# Substitutions in a minibinder against a DinB family protein

Target, a DinB family protein from Micrococcales: MERTDAATLVYVSYGWRDFGTGHLDEVCDECGFDSRCAEFDVDLRTAIAALCHLAGDSRAGSRPEPGTWSADEYVAHCLDQVGEAISVIDNGRPEPKAVVSGLEDADHQVKSLLSRVAGTDSHRQIDVGGPFPASPAWMLAHLLHDLEHHVLDIRRGYAKLGLERVAGRTIER

Starting binder, 71 residues: GGLPPPFDNLIGAQHVPFMLMVLMETGDIDKALEEALEEVEEYIEDEEEREALKEFLREEAEKVKEQMARQ

This is the structural model for those sequences.
Amino acid sequence: MERTDAATLVYVSYGWRDFGTGHLDEVCDECGFDSRCAEFDVDLRTAIAALCHLAGDSRAGSRPEPGTWSADEYVAHCLDQVGEAISVIDNGRPEPKAVVSGLEDADHQVKSLLSRVAGTDSHRQIDVGGPFPASPAWMLAHLLHDLEHHVLDIRRGYAKLGLERVAGRTIER
Amino acid sequence: GGLPPPFDNLIGAQHVPFMLMVLMETGDIDKALEEALEEVEEYIEDEEEREALKEFLREEAEKVKEQMARQ
Repeated sequence: MERTDAATLVYVSYGWRDFGTGHLDEVCDECGFDSRCAEFDVDLRTAIAALCHLAGDSRAGSRPEPGTWSADEYVAHCLDQVGEAISVIDNGRPEPKAVVSGLEDADHQVKSLLSRVAGTDSHRQIDVGGPFPASPAWMLAHLLHDLEHHVLDIRRGYAKLGLERVAGRTIER
Repeated sequence: GGLPPPFDNLIGAQHVPFMLMVLMETGDIDKALEEALEEVEEYIEDEEEREALKEFLREEAEKVKEQMARQ
């Protein structure tokens, strides 16, 4: 059965796309994420390390503007997403989320998760109670995108804080 | 910047591929959007997350309509 070409030619700013591989791949025009290019065992740990570095910045507690999260808020969200992915992959359910107590713990638990996924069918269907089936590969791709996207969000937030400081402070120095 | 709030959890994130699946099956983006919005009411308990996801889906469906019209 042929898929309709209309669906394969359309894109959203963040979403899933059919590249003819038998499954949807997650892509994001804003941050450049593409799950076809992902190396989960390297990339997840790299993203967590980047979050660790960013979380150590003195600006981590500052929102760049009222409607935009601080680095600390993005990190808390990322820890929750790690916990959700672990729970879905291990237990077939998003709740209760695995408890992830910090970025060092996230690195440890992701490393262990990747080891448990290795050698298994990463495309097996997991019925998580939503409108679309998940899989270990889907969960890892979605998690990786979330972490990498929020690395970008934090960097942009820090840049905005720097620009606002220059505009407000340089005049008064 | 940043991802919309619907991507705070797994169930929220699944509604985009669901909408695209219905579009692929029917060729009808208005029908796909309608079905996705119905699923949001069923699966998303938090009112703020629910309304944010609905608005996101409506915006993305408009982008899809524009893309389809250019083809």

The target site includes an exposed loop (V128 to F132), nonpolar side chains such as W16, W138 and M139, and the acidic E84. The binder meets it with an N-terminal loop and three helices. All structures and binding effects here are computed rather than measured, and may be mistaken.

Each round modifies the baseline, the best design so far, and is compared with it.

## Round 1: G1M

Binder G1, at the N-terminus, grazes target D153. Is predicted binding weaker or stronger with G1M?

Result: Neither, so the baseline stays. M1 only brushes target T68 and Y74, apparently adding little.

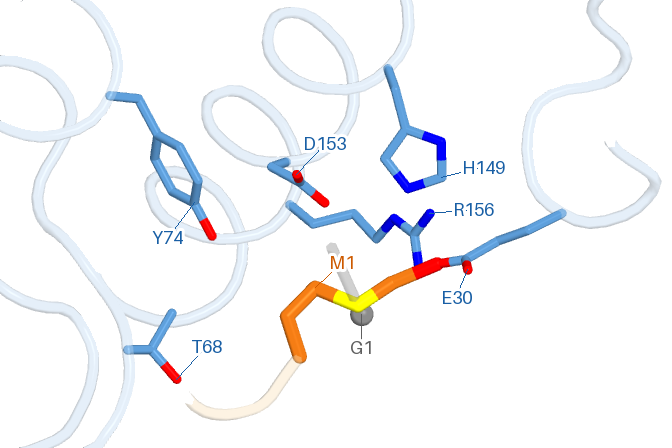
G1M near target T68, Y74 and D153, with the old residue gray, the new one orange and target residues blue. Here and below, any dashes link polar atoms that lie close in one sampled model; the text goes by what most predictions agree on, which may be fewer bonds.

## Round 2: F18K and V64I

Binder F18 (helix 1) rests on target P131, and binder V64 (helix 3) on target V10. Would F18K with V64I likely compromise the binder's hold?

Result: Yes, the predicted hold weakens, and both are dropped. No reliable pose emerges. Lysine may suit the proline ring poorly, but neither substitution is tested alone.

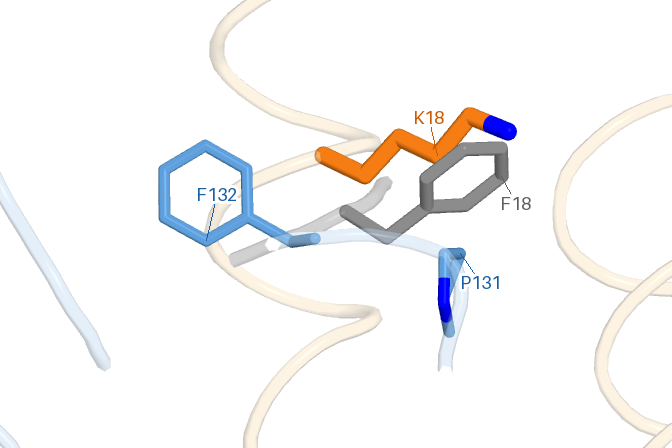
F18K beside target P131 and F132.

## Round 3: P17M

Binder P17, in helix 1, contacts target W16 and F132. Is P17M a predicted gain, loss or neutral for binding?

Result: Neutral, and it is not kept. The pose shifts and M17 also reaches target L24 and W138, while helix 3 loses contacts with target V10 and V12. These changes may cancel.

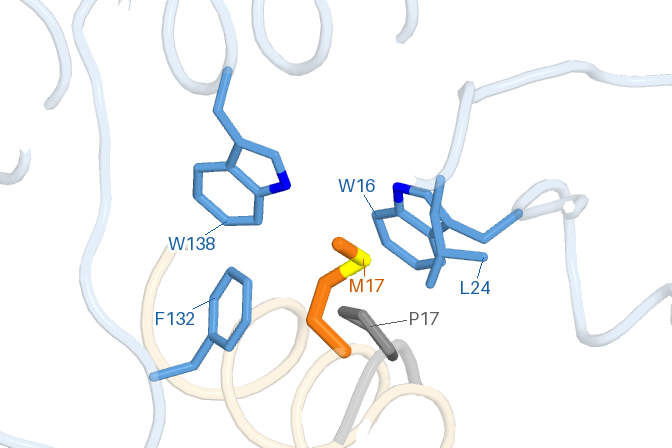
P17M among target W16, L24, F132 and W138.

## Round 4: L10H and E60K

Binder L10 (helix 1) nestles against target V128, W138 and M139, its backbone hydrogen-bonded to E84. Binder E60 (helix 3) touches target V12 and hydrogen-bonds to S13. Can I order L10H with E60K without worrying about losing binding?

Result: No, binding likely drops, so the baseline stays. The pose is uncertain. Polar histidine may fit leucine's greasy surroundings badly, though the charge reversal could also contribute.

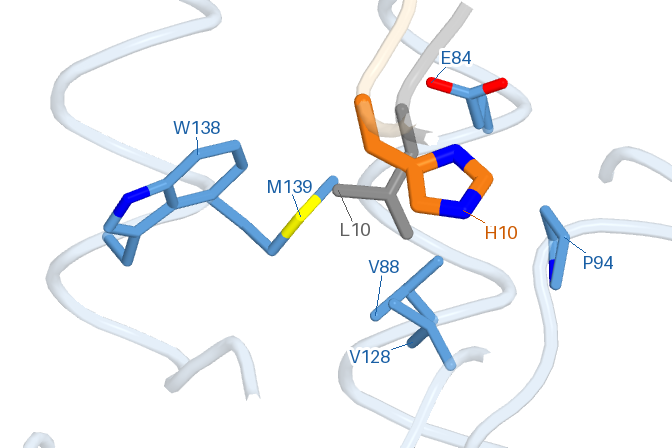
L10H among target E84, V128, W138 and M139.

## Round 5: L10M

Binder L10 again starts against target E84, V128, W138 and M139. Is predicted binding weaker or stronger with L10M?

Result: Neither, so leucine stays. M10 keeps the backbone bond to target E84 and adds contact with V88 and A134. Another nonpolar side chain seems acceptable here.

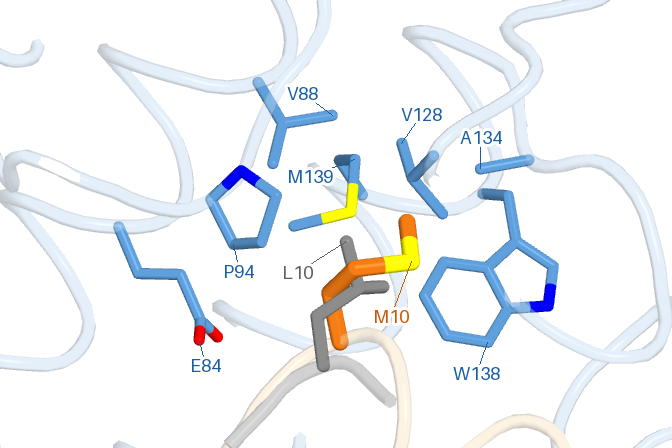
L10M among target E84, V88, A134 and W138.

## Round 6: E60D and Q71M

Binder E60 touches target V12 and hydrogen-bonds to S13; the binder's C-terminal Q71 meets target L9. Would E60D with Q71M likely compromise the hold?

Result: Unlikely; the predicted hold is about the same, and neither is kept. The shorter D60 loses the bonds to target S13, suggesting they are dispensable, and M71 only skims target L9.

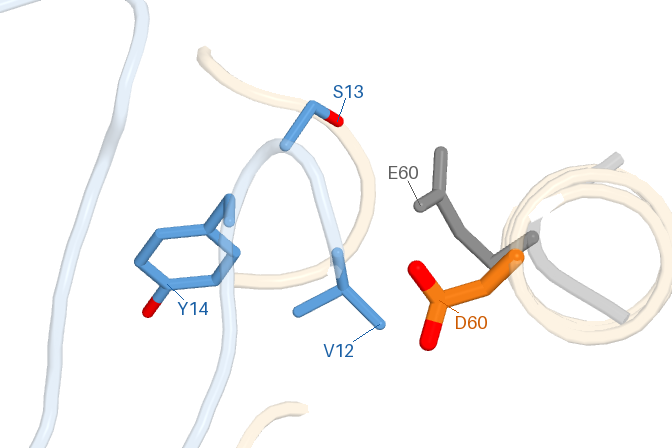
E60D beside target V12, S13 and Y14.

## Round 7: N9S and Y43R

Binder N9, just before helix 1, grazes target Q81 and E84. Binder Y43 (helix 2) lies along target G129, G130 and P131. Is N9S with Y43R a predicted gain, loss or neutral?

Result: Gain, and both enter the baseline. R43 hydrogen-bonds to the backbone of target G129 and G130, while S9 only brushes target E84. Arginine's hydrogen-bond donors plausibly suit exposed carbonyls, but either substitution could be responsible.

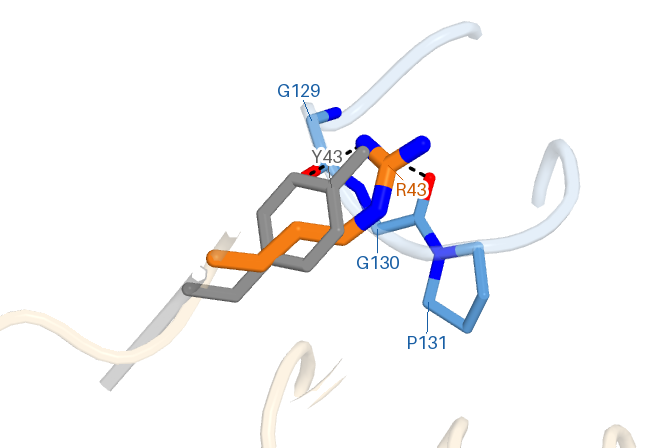
Y43R beside target G129, G130 and P131.

## Round 8: F7H and Q14F

Binder loop residue F7 has no steady contact in this baseline. Binder Q14 (helix 1) touches target P131, F132 and W138 and hydrogen-bonds to the F132 backbone. Can I order F7H with Q14F without risking binding?

Result: No, binding is expected to fall, and both are discarded. H7 grazes target Y14 and H142. F14 adds contact with target V128 and A134 but cannot make the hydrogen bond, which may contribute to the loss.

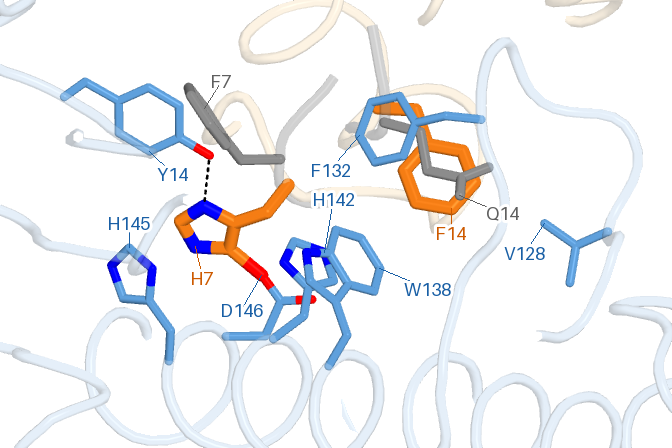
Q14F and F7H with target Y14, F132, W138 and H142.

## Round 9: E39I

Binder E39, in helix 2, leans on target P131. Is predicted binding weaker or stronger with E39I?

Result: Far weaker, so glutamate stays. The variant cannot be placed reliably, and the original contact does not explain so large a loss.

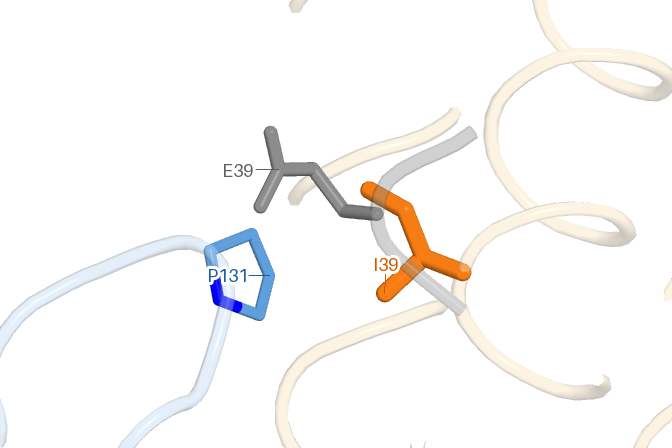
E39I beside target P131.

## Round 10: S9Q

Binder S9 lightly touches target E84. Would S9Q likely compromise the hold?

Result: Yes, the predicted loss is large, and serine stays. No dependable pose emerges. Glutamine may be too long for a spot that accommodates serine or asparagine.

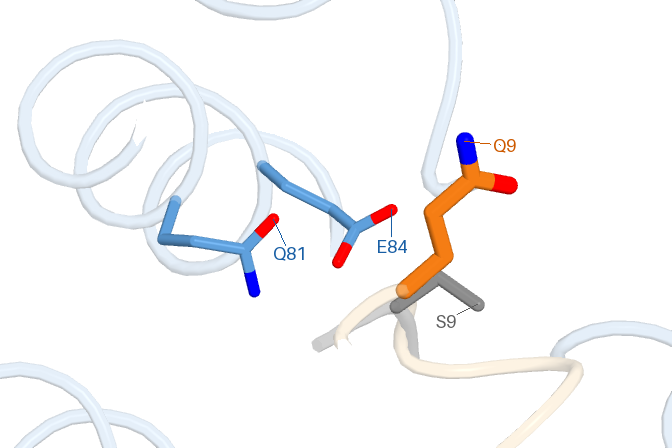
S9Q near target Q81 and E84.

## Round 11: L23V and R43E

Binder L23 (helix 1) contacts target V10, and binder R43 bonds to the backbone of target G129 and G130. Is L23V with R43E a predicted gain, loss or neutral?

Result: A large loss, and both are dropped. The pose is unresolved. Glutamate cannot donate arginine's hydrogen bonds, a possible cause, though the smaller valine may also matter.

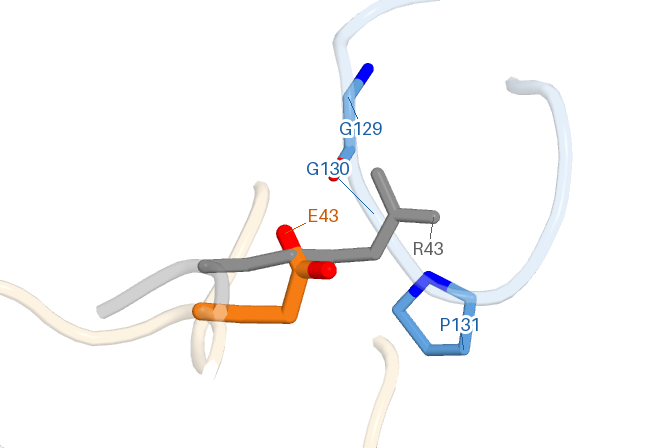
R43E beside target G129, G130 and P131.

## Round 12: R43T

Besides bonding to that backbone, binder R43 lies against target G130 and P131. Can I order R43T without worrying about losing binding?

Result: No, binding likely drops, so arginine stays. T43 only skims target G129. Threonine can donate a hydrogen bond but is probably too short to do so here.

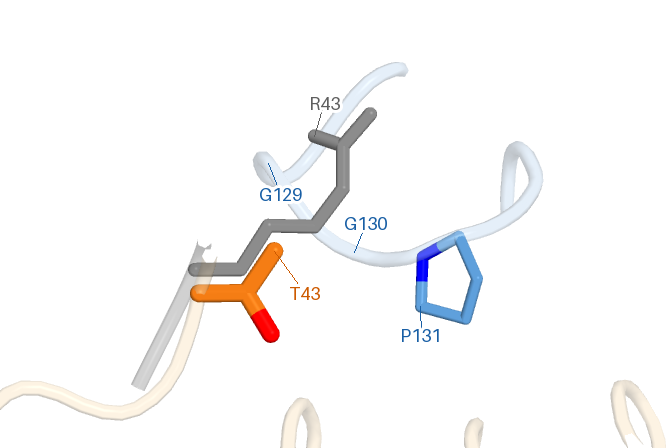
R43T beside target G129, G130 and P131.

## Round 13: S9D

Binder S9 sits at the edge of target E84. Is predicted binding weaker or stronger with S9D?

Result: Weaker, and the baseline stands. D9 puts negative charge near target E84. That repulsion probably outweighs a new hydrogen bond between binder D8 and target H77.

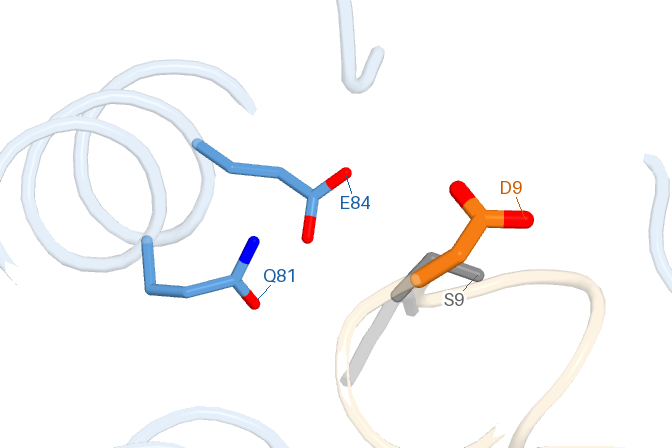
S9D near target Q81 and E84.

## Round 14: H15K and F56R

Binder H15 (helix 1) contacts target P131, and binder F56 (helix 3) meets target Y14. Would H15K with F56R likely compromise the hold?

Result: Yes, the predicted hold is far weaker, and neither is kept. The binder has no trustworthy placement. Replacing rings with flexible, charged chains may spoil packing at either position.

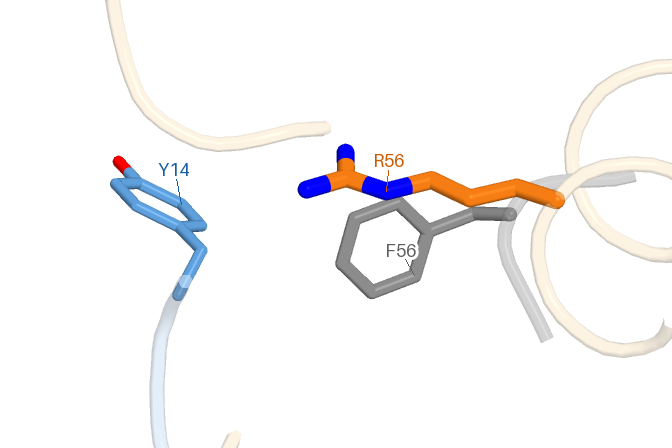
F56R near target Y14, with the variant laid onto the earlier design's pose.

## Round 15: G1M and G2H

At the binder's N-terminus, G1 now has no steady contact and G2 grazes target H150. Is G1M with G2H a predicted gain, loss or neutral?

Result: Gain, and both join the baseline. The pose shifts, but neither new residue touches the target consistently, so their contacts do not explain it. G1M alone is neutral in round 1, hinting at a role for H2, though on a different baseline.

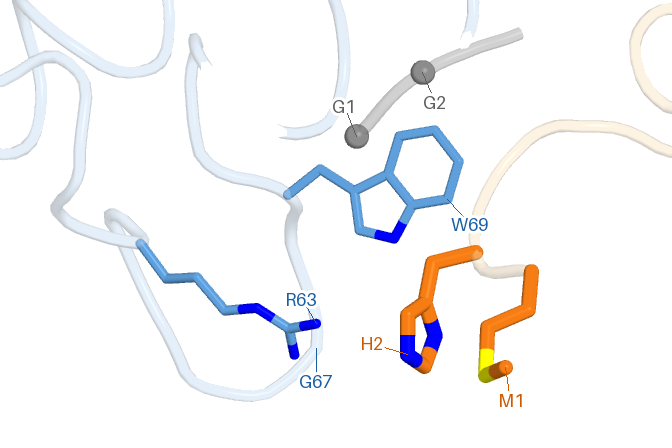
G2H and G1M near target R63, G67 and W69, with the old binder laid onto the new pose.

## Round 16: P17M

Binder P17 still rests against target W16 and F132. Can I order P17M on this baseline without risking binding?

Result: Yes, predicted binding improves greatly, and M17 is kept. It retains those contacts and reaches target Y11, L24 and W138, plausibly filling a largely aromatic pocket. Binder P5 and D8 also gain contacts with target histidines, although binder R43 loses its bond to target G129. The contrast with round 3 suggests that the benefit depends on substitutions adopted since.

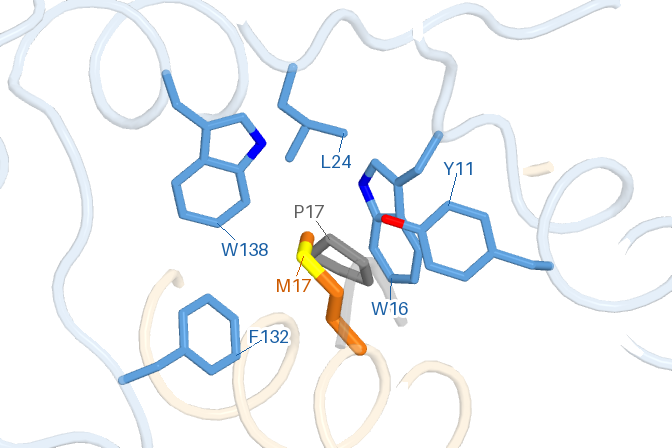
P17M among target Y11, W16, L24, F132 and W138.

## Round 17: P5E and R43H

Binder loop residue P5 sits against target W69, H77 and H150. Binder R43 bonds to the backbone of target G130 and touches P131. Is predicted binding weaker or stronger with P5E and R43H?

Result: Weaker, so both are dropped. E5 hydrogen-bonds to target Y74 but leaves H150 and approaches the like-charged D153. H43 keeps the bond to target G130 but loses P131. Either change could account for the loss.

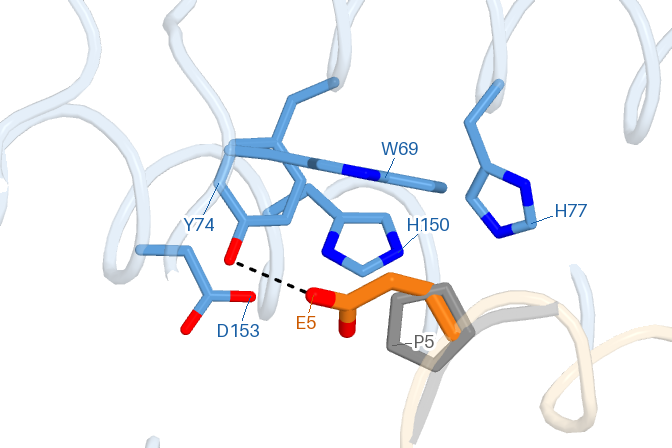
P5E among target W69, Y74, H77, H150 and D153.

## The best design: G1M, G2H, N9S, P17M and Y43R

The round 16 design is the best overall, with a confidently modelled interface and far better predicted binding than the start.

Final binder: MHLPPPFDSLIGAQHVMFMLMVLMETGDIDKALEEALEEVEERIEDEEEREALKEFLREEAEKVKEQMARQ

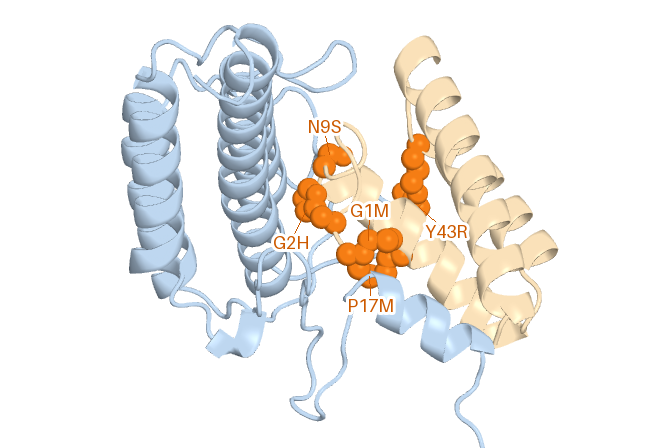
The final complex, target pale blue and binder pale orange, with side chains that differ from the start as orange spheres.

## What this target wants from a binder

The predictions favor an interface built on binder helix 1. Position 10 takes leucine or methionine against target W138 and M139. Methionine at 17 suits the pocket around target W16 and F132, given the other retained substitutions.

They also favor enclosing the target's G130 to F132 loop, with binder Q14 and R43 hydrogen-bonding to its backbone and binder H15, F18 and E39 surrounding target P131. Single substitutions support keeping E39 and the long donor R43; the evidence for Q14, H15 and F18 comes only from pairs.

In the binder's N-terminal loop, the predictions favor a small, uncharged serine at 9 and, less certainly, M1 with H2 and proline at 5. They argue against acidic side chains near target E84 and perhaps D153, glutamine at binder position 9, isoleucine at 39 and threonine at 43. Lysine against target P131 is also suspect.